# Tuning a minibinder against cytochrome c3

The target is the 26 kDa cytochrome c3 of Desulfomicrobium norvegicum, a heme-bearing electron carrier. The site combines its N-terminal strand with a nearby stretch of loops and short helices.

Target sequence: ETFEIPESVTMSPKQFEGYTPKKGDVTFNHASHMDIACQQCHHTVPDTYTIESCMTEGCHDNIKERTEISSVYRTFHTTKDSEKSCVGCHRELKRQGPSDAPLACNSCHVQ

Starting minibinder, 65 residues: GKKMPKEAFIRADKLHKADPKMPAKEIYAEVKRRVKEKGLLSKKNLKFFRRQVFLFLRQQYGLRQ

Computed backbone of the complex, before any changes:
């Protein structure tokens, strides 16, 4: 079995039936993250040798709560040091020096 | 797009757990041999594959290349 690595992925909670997102989709680019270990984002790799969407049913699929570990919002926006997210990592890069990694809401979300 | 064999993670993890003193270079060589034996490694993915195996070992076990 081989994991396919798409060059870009559109991430949207539109996949959740009946949910109307307040922000646009986010396009994630693997090409700009190729020097990061797979498991740094795909945290199930060392335990089960699997790679799945973050929003897979039974994982981060909670669109109702923002503070739960199962929260879609928290998964992408947490700044806790013990958790990985887009915002957390990009914020840390900016703290360490000049960085082009997006942080503003509309720098990630399509308007 | 790039491809990453699942066997790479399985084999690297098992080798380290079986012999925690095995150097990262030796783990990589055996992982590469196994993945090639299964027909899962193409020439165009080799550079990415190598990088990800060493990154896995570094992050999970602190092993230096």
């Amino acid at each position: 079995e081989t994991f396919e690595i798409p060059e870009s992925v559109t991430m949207s909670p539109k996949q959740f039936e009946g949910y109307t997102p307040k922000k646009g989709d986010v396009t994630f680019n693997h090409a700009s993250h190729m020097d990061i270990a797979c498991q740094q984002c795909h945290h199930t790799v060392p335990d089960t040798y699997t790679i799945e969407s973050c929003m897979t049913e039974g994982c981060h699929d909670n669109i109702k709560e923002r503070t739960e570990i199962s929260s879609v919002y928290r998964t992408f926006h947490t700044t806790k040091d013990s958790e990985k997210s887009c915002v957390g990592c990009h914020r840390e890069l900016k703290r360490q020096g000049p960085s082009d990694a997006p942080l503003a809401c509309n720098s990630c979300h399509v308007q | 797009g790039k491809k990453m064999p699942k066997e790479a993670f399985i084999r690297a993890d098992k080798l380290h757990k079986a012999d925690p003193k095995m150097p990262a270079k030796e783990i990589y060589a055996e992982v590469k041999r196994r993945v090639k034996e299964k027909g899962l490694l193409s020439k165009k993915n080799l550079k990415f594959f190598r990088r990800q195996v060493f990154l896995f070992l570094r992050q999970q076990y602190g092993l230096r290349q």

Every structure and effect described here comes from computational prediction, not measurement.

The binder's short strand pairs with the target's N-terminal segment, Glu1 to Ile5. Its first helix meets target Phe3 and Tyr49, while its third lies along target Met34 to Gln40 and reaches Pro46. Each round tests one replacement in the working design, the best sequence so far.

## Lysine 6 to phenylalanine

Binder Lys6, in the first helix, forms a backbone hydrogen bond and a salt bridge with target Glu1 and rests against target Phe3 and Tyr49. Phenylalanine here shifts predicted binding very unfavorably and is dropped. The variant cannot be placed reliably on the target, suggesting that a rigid ring is a poor substitute for this flexible, charged chain.

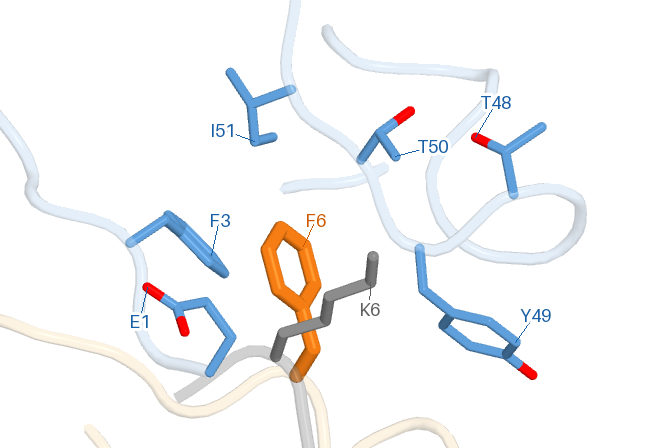
Binder lysine 6 (gray) to phenylalanine (orange), with target residues including Glu1, Phe3 and Tyr49 in blue. These views use one predicted model apiece and draw its polar contacts as dashes; the text follows the consensus of the predictions, so the two can differ.

## Phenylalanine 56 to tryptophan

Binder Phe56, in the third helix, lies against target Gln39 and Pro46. Applied to the working design, tryptophan is roughly neutral for modelled binding, so phenylalanine stays. The larger ring also reaches target Val45 and Tyr49, but binder Lys6 loses touch with that tyrosine, and such gains and losses may cancel.

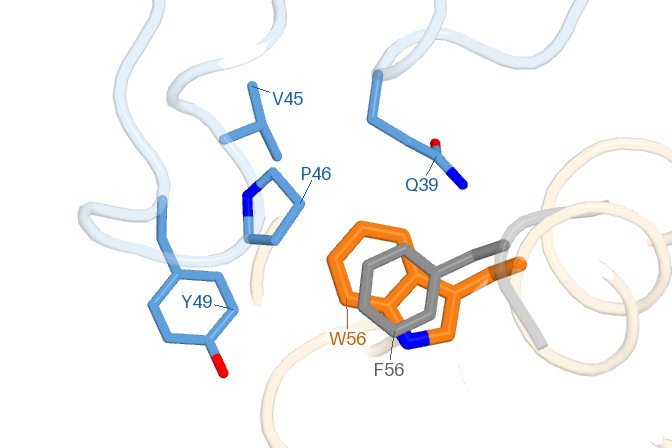
Binder phenylalanine 56 to tryptophan, with target Gln39, Val45, Pro46 and Tyr49.

## Lysine 6 to tyrosine

Tyrosine puts a ring with a polar tip where binder Lys6 meets target Glu1, Phe3 and Tyr49. This variant is predicted to bind far less favorably than the working design and is set aside. No dependable binding arrangement emerges, so a hydroxyl apparently cannot make up for lysine's charge or flexibility.

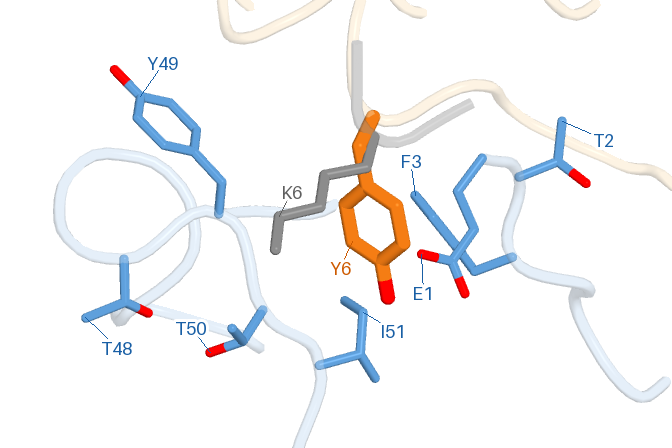
Binder lysine 6 to tyrosine, near target Glu1, Phe3 and Tyr49.

## Lysine 3 to threonine

Binder Lys3, on the strand, touches target Thr2 and forms a salt bridge with target Glu4. The threonine variant is predicted to engage the target more strongly and becomes the working design.

Binder Thr3 only grazes target Thr2 through Ile5, so direct contacts do not explain the gain. Threonine branches at its beta carbon and tends to favor an extended backbone, which may steady the strand for pairing.

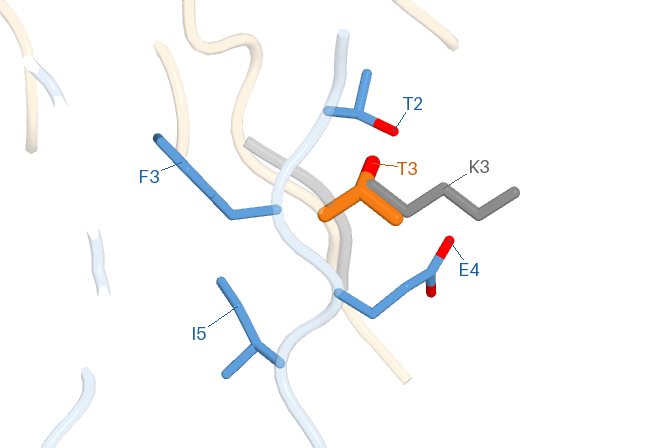
Binder lysine 3 to threonine, with target Thr2, Phe3, Glu4 and Ile5.

## Lysine 2 to histidine

Binder Lys2, also on the strand, makes a backbone hydrogen bond with target Ile5 and leans on target Ile5 and Met34. Histidine leaves computed binding about where it was and is not adopted. It preserves these contacts, suggesting that another polar side chain can do the same job.

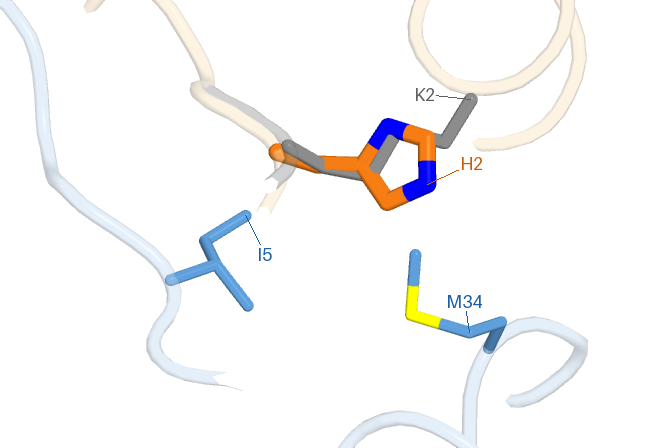
Binder lysine 2 to histidine, with target Ile5 and Met34.

## Phenylalanine 9 to tyrosine

Binder Phe9, in the first helix, sits among target Phe3, Cys38 and Val45. Tyrosine slightly favors predicted binding and is carried forward.

The ring still meets target Phe3 and Val45 but exchanges Cys38 for Tyr49, while binder Arg51 loses its salt bridge to target Asp35. The small benefit may come from keeping the aromatic fit while adding a polar edge near the target's tyrosine.

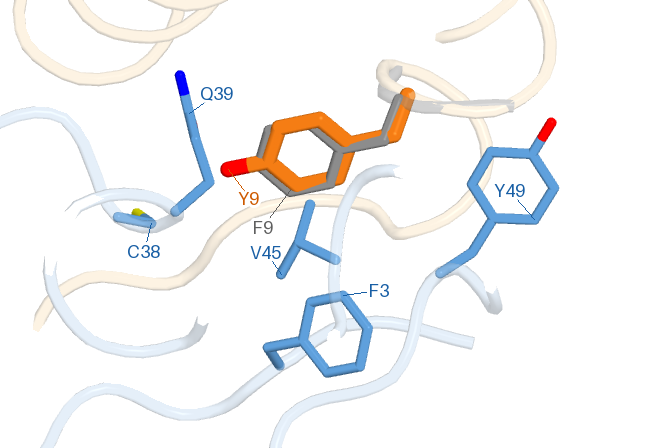
Binder phenylalanine 9 to tyrosine, near target Phe3, Cys38, Val45 and Tyr49.

## Leucine 40 to arginine

Binder Leu40, in a loop, rests against target Thr2. The arginine variant is modelled to bind less favorably than the working design, so leucine remains. Arginine merely brushes target Glu1 and Thr2, probably giving up a small nonpolar contact without earning a salt bridge in return.

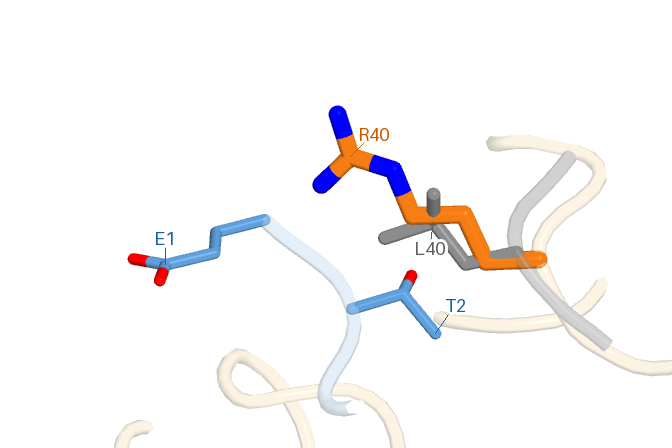
Binder leucine 40 to arginine, with target Glu1 and Thr2.

## Lysine 2 to valine

Valine puts a short, branched side chain where binder Lys2 meets target Ile5 and Met34. This variant is expected to engage the target less strongly and is discarded. Both contacts and the backbone hydrogen bond persist, leaving the cause unclear. Valine's preference for strands is evidently not enough here.

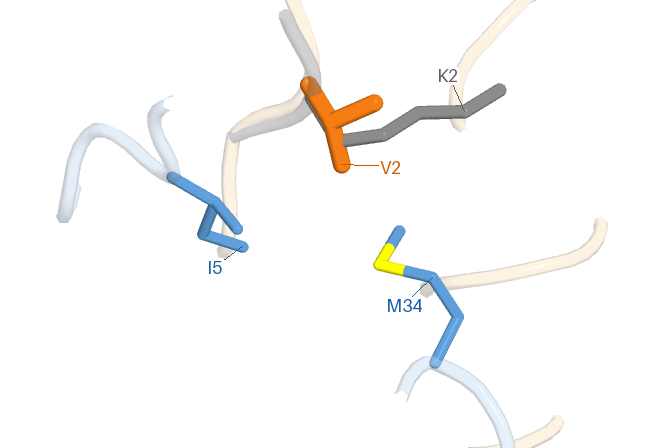
Binder lysine 2 to valine, with target Ile5 and Met34.

## Glutamate 7 to histidine

Binder Glu7, in the first helix, has only a glancing contact with target Glu1. Histidine shifts modelled binding unfavorably, and glutamate stays. The new residue makes no lasting target contact, while binder Tyr9 loses target Tyr49 and binder Lys2 no longer rests against target Ile5. The effect may be indirect, through how the helix sits.

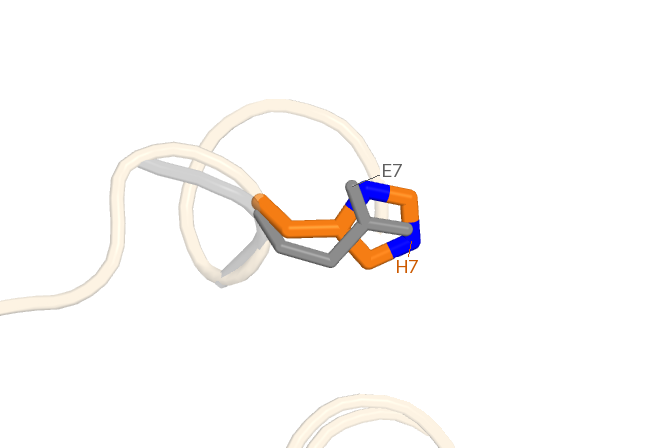
Binder glutamate 7 to histidine, with no target residue near enough to draw.

## Phenylalanine 48 to isoleucine

Binder Phe48, in the third helix, covers target Ile5 and Met34. Isoleucine strongly disfavors predicted binding and is rejected. The variant finds no well-defined position on the target. Although both residues are hydrophobic, spanning this patch probably takes the reach and flat face of the ring.

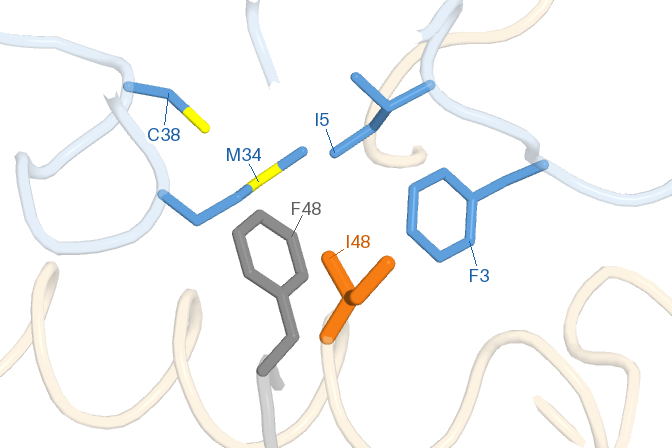
Binder phenylalanine 48 to isoleucine, with target Phe3, Ile5, Met34 and Cys38.

## Lysine 2 to phenylalanine

This round replaces binder Lys2 with an aromatic ring beside target Ile5 and Met34. The variant is predicted to bind far less favorably, so lysine is retained. Local contacts survive, but binder Gln59 loses a hydrogen bond to target Gln39, and binder Gln52 parts from target Ala37. The ring may alter how the binder is seated, though these changes hardly explain so large a drop.

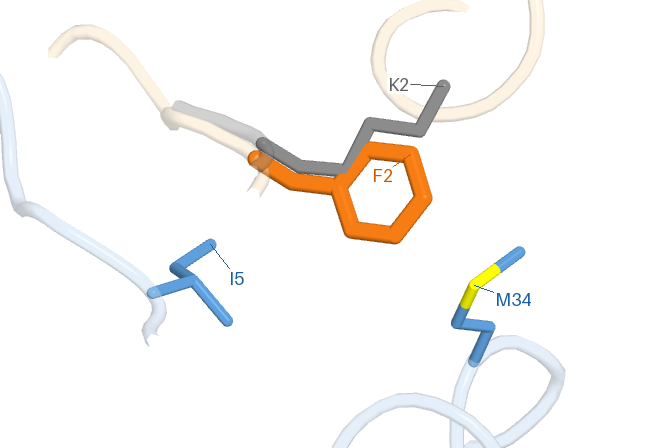
Binder lysine 2 to phenylalanine, with target Ile5 and Met34.

## Glutamine 60 to phenylalanine

Binder Gln60, late in the third helix, touches target Pro46. The phenylalanine variant is computed to engage the target far less strongly and is dropped. The ring adds contact with target Gln39, but packing is lost between binder Asp13 and target Tyr49, and between binder Gln59 and target Gln40. Its bulk may nudge the helices out of place.

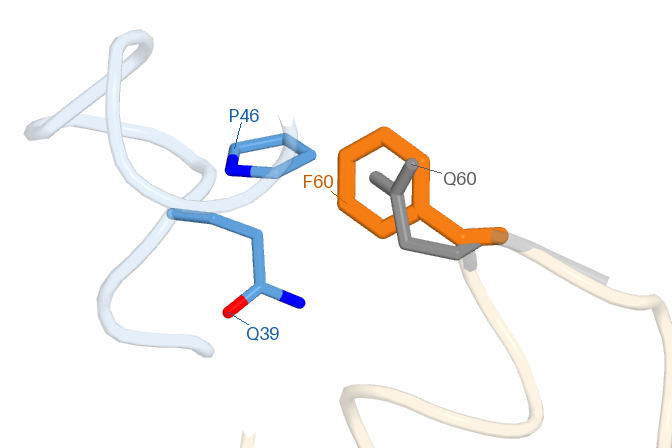
Binder glutamine 60 to phenylalanine, with target Gln39 and Pro46.

## Glutamine 59 to leucine

Binder Gln59, in the third helix, hydrogen-bonds to target Gln39 and lies against target Gln40. Leucine leaves predicted binding essentially unchanged, and the working design keeps glutamine. Leucine still touches target Gln40 but cannot form the hydrogen bond, which suggests that this bond adds little net benefit.

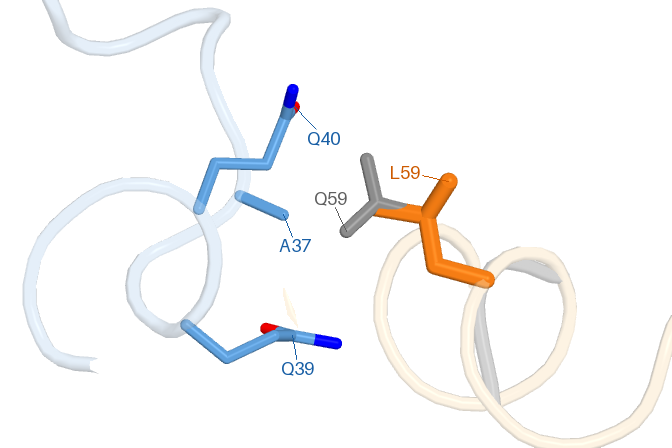
Binder glutamine 59 to leucine, with target Ala37, Gln39 and Gln40.

## Lysine 2 to proline

Proline constrains the backbone where binder Lys2 pairs with target Ile5 and touches target Met34. Applied to the working design, it heavily disfavors computed binding and is not kept. Local contacts remain, including the backbone hydrogen bond, yet binder Tyr9 loses target Tyr49 and binder Leu40 loses target Thr2. A change in strand geometry may spread across the interface.

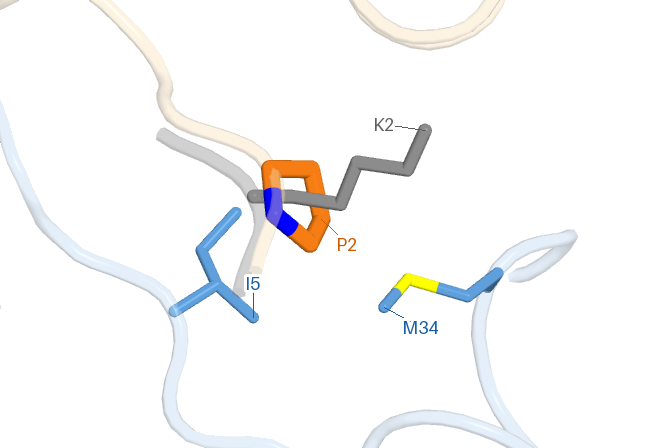
Binder lysine 2 to proline, with target Ile5 and Met34.

## Tyrosine 9 to isoleucine

Binder Tyr9 nestles among target Phe3, Val45 and Tyr49. The isoleucine variant is expected to bind far less favorably, so tyrosine stays. Its placement on the target becomes uncertain, plausibly because a shorter, branched chain cannot fill the space between the target's rings.

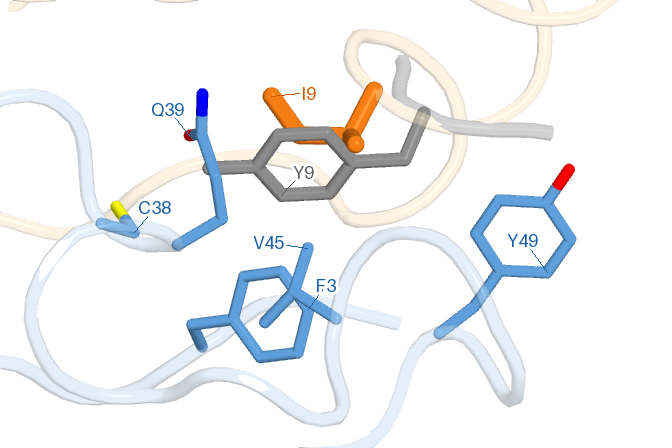
Binder tyrosine 9 to isoleucine, near target Phe3, Val45 and Tyr49.

## Tyrosine 9 to arginine

Arginine brings length and positive charge to where binder Tyr9 meets target Phe3, Val45 and Tyr49. The variant is predicted to engage the target far more weakly and is discarded. Again, no trustworthy arrangement emerges. Burying a charge among these largely nonpolar neighbors is likely to be costly.

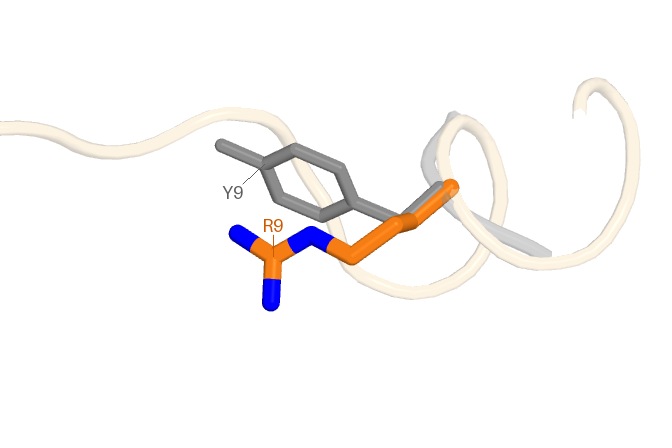
Binder tyrosine 9 to arginine, with the old binder overlaid on the new pose and no target residue near enough to draw.

## Glutamine 60 to tyrosine

Tyrosine offers a polar ring where binder Gln60 touches target Pro46. It shifts modelled binding very unfavorably, and glutamine remains. Like phenylalanine, it reaches target Gln39 while binder Gln59 loses target Gln40. Binder Gln52 also loses its hydrogen bond to the backbone of target Met34. Ring size is the likely shared problem.

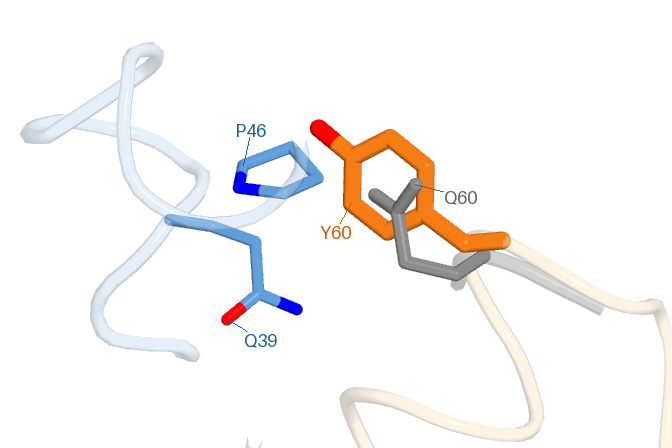
Binder glutamine 60 to tyrosine, with target Gln39 and Pro46.

## Phenylalanine 56 to tyrosine

This replacement adds a hydroxyl to binder Phe56, which lies against target Gln39 and Pro46. It favors predicted binding and joins the working design.

The ring keeps the same partners, and binder Arg51 regains its salt bridge with target Asp35. That bridge also appears in several variants that fare worse, so it is an insufficient explanation. The hydroxyl may suit the partly polar surroundings, though no new hydrogen bond is seen.

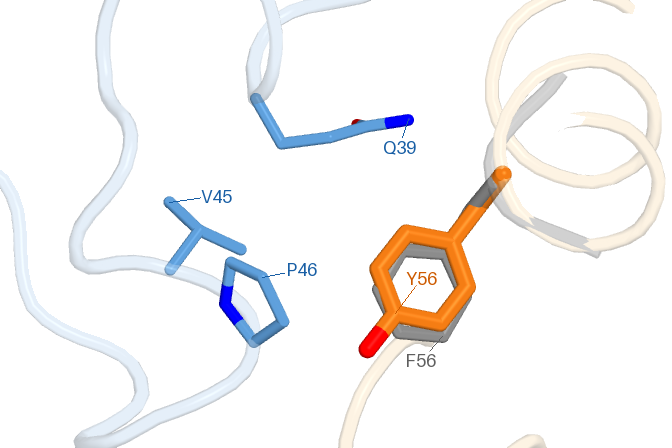
Binder phenylalanine 56 to tyrosine, with target Gln39, Val45 and Pro46.

## Tyrosine 56 to tryptophan

Tryptophan enlarges the ring that binder Tyr56 presents to target Gln39 and Pro46. This variant is predicted to bind less favorably than the working design, so tyrosine is kept. Tryptophan adds target Val45, but binder Lys6 again loses target Tyr49. The result fits tryptophan's earlier tie with phenylalanine: extra surface seems to offer less here than tyrosine's hydroxyl.

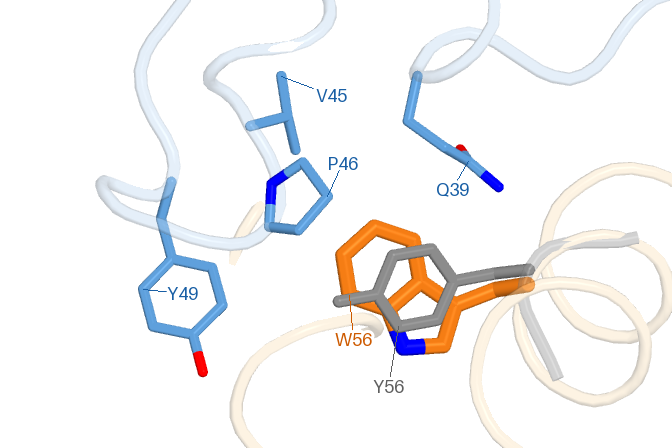
Binder tyrosine 56 to tryptophan, with target Gln39, Val45, Pro46 and Tyr49.

## The resulting design

The best design combines lysine 3 to threonine, phenylalanine 9 to tyrosine and phenylalanine 56 to tyrosine. Its predicted binding is far more favorable than that of the starting design, and its interface is modelled with confidence.

Final sequence: GKTMPKEAYIRADKLHKADPKMPAKEIYAEVKRRVKEKGLLSKKNLKFFRRQVFLYLRQQYGLRQ

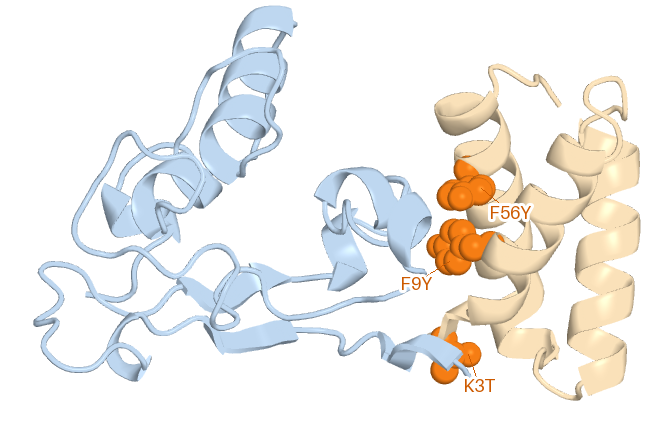
The final complex, with the target pale blue, the binder pale orange, and binder Thr3, Tyr9 and Tyr56 as orange spheres.

## What this target wants from a binder

The predictions favor backbone hydrogen bonds from binder positions 2, 4 and 6 to target Ile5, Phe3 and Glu1, respectively. On the binder, threonine is preferred to lysine at position 3. Position 2 accepts lysine or histidine but disfavors valine, phenylalanine and proline, while position 6 strongly prefers lysine to either ring tried.

Aromatic side chains are favored over the target's nonpolar patches. Binder position 9 does best with tyrosine against target Phe3, Val45 and Tyr49, and position 48 with phenylalanine over target Ile5 and Met34. Isoleucine serves at neither. Binder position 56 prefers tyrosine to phenylalanine or tryptophan beside target Gln39 and Pro46.

Around these anchors, binder Gln52 hydrogen-bonds to the backbone of target Met34, Ile36 and Cys38, and binder Asp13 to target Tyr49, though neither is tested by replacement. Binder position 59 takes glutamine or leucine. The predictions favor keeping binder Glu7, Leu40 and Gln60, and avoiding arginine at positions 9 and 40 and aromatic rings at position 60, even though those rings touch more of the target.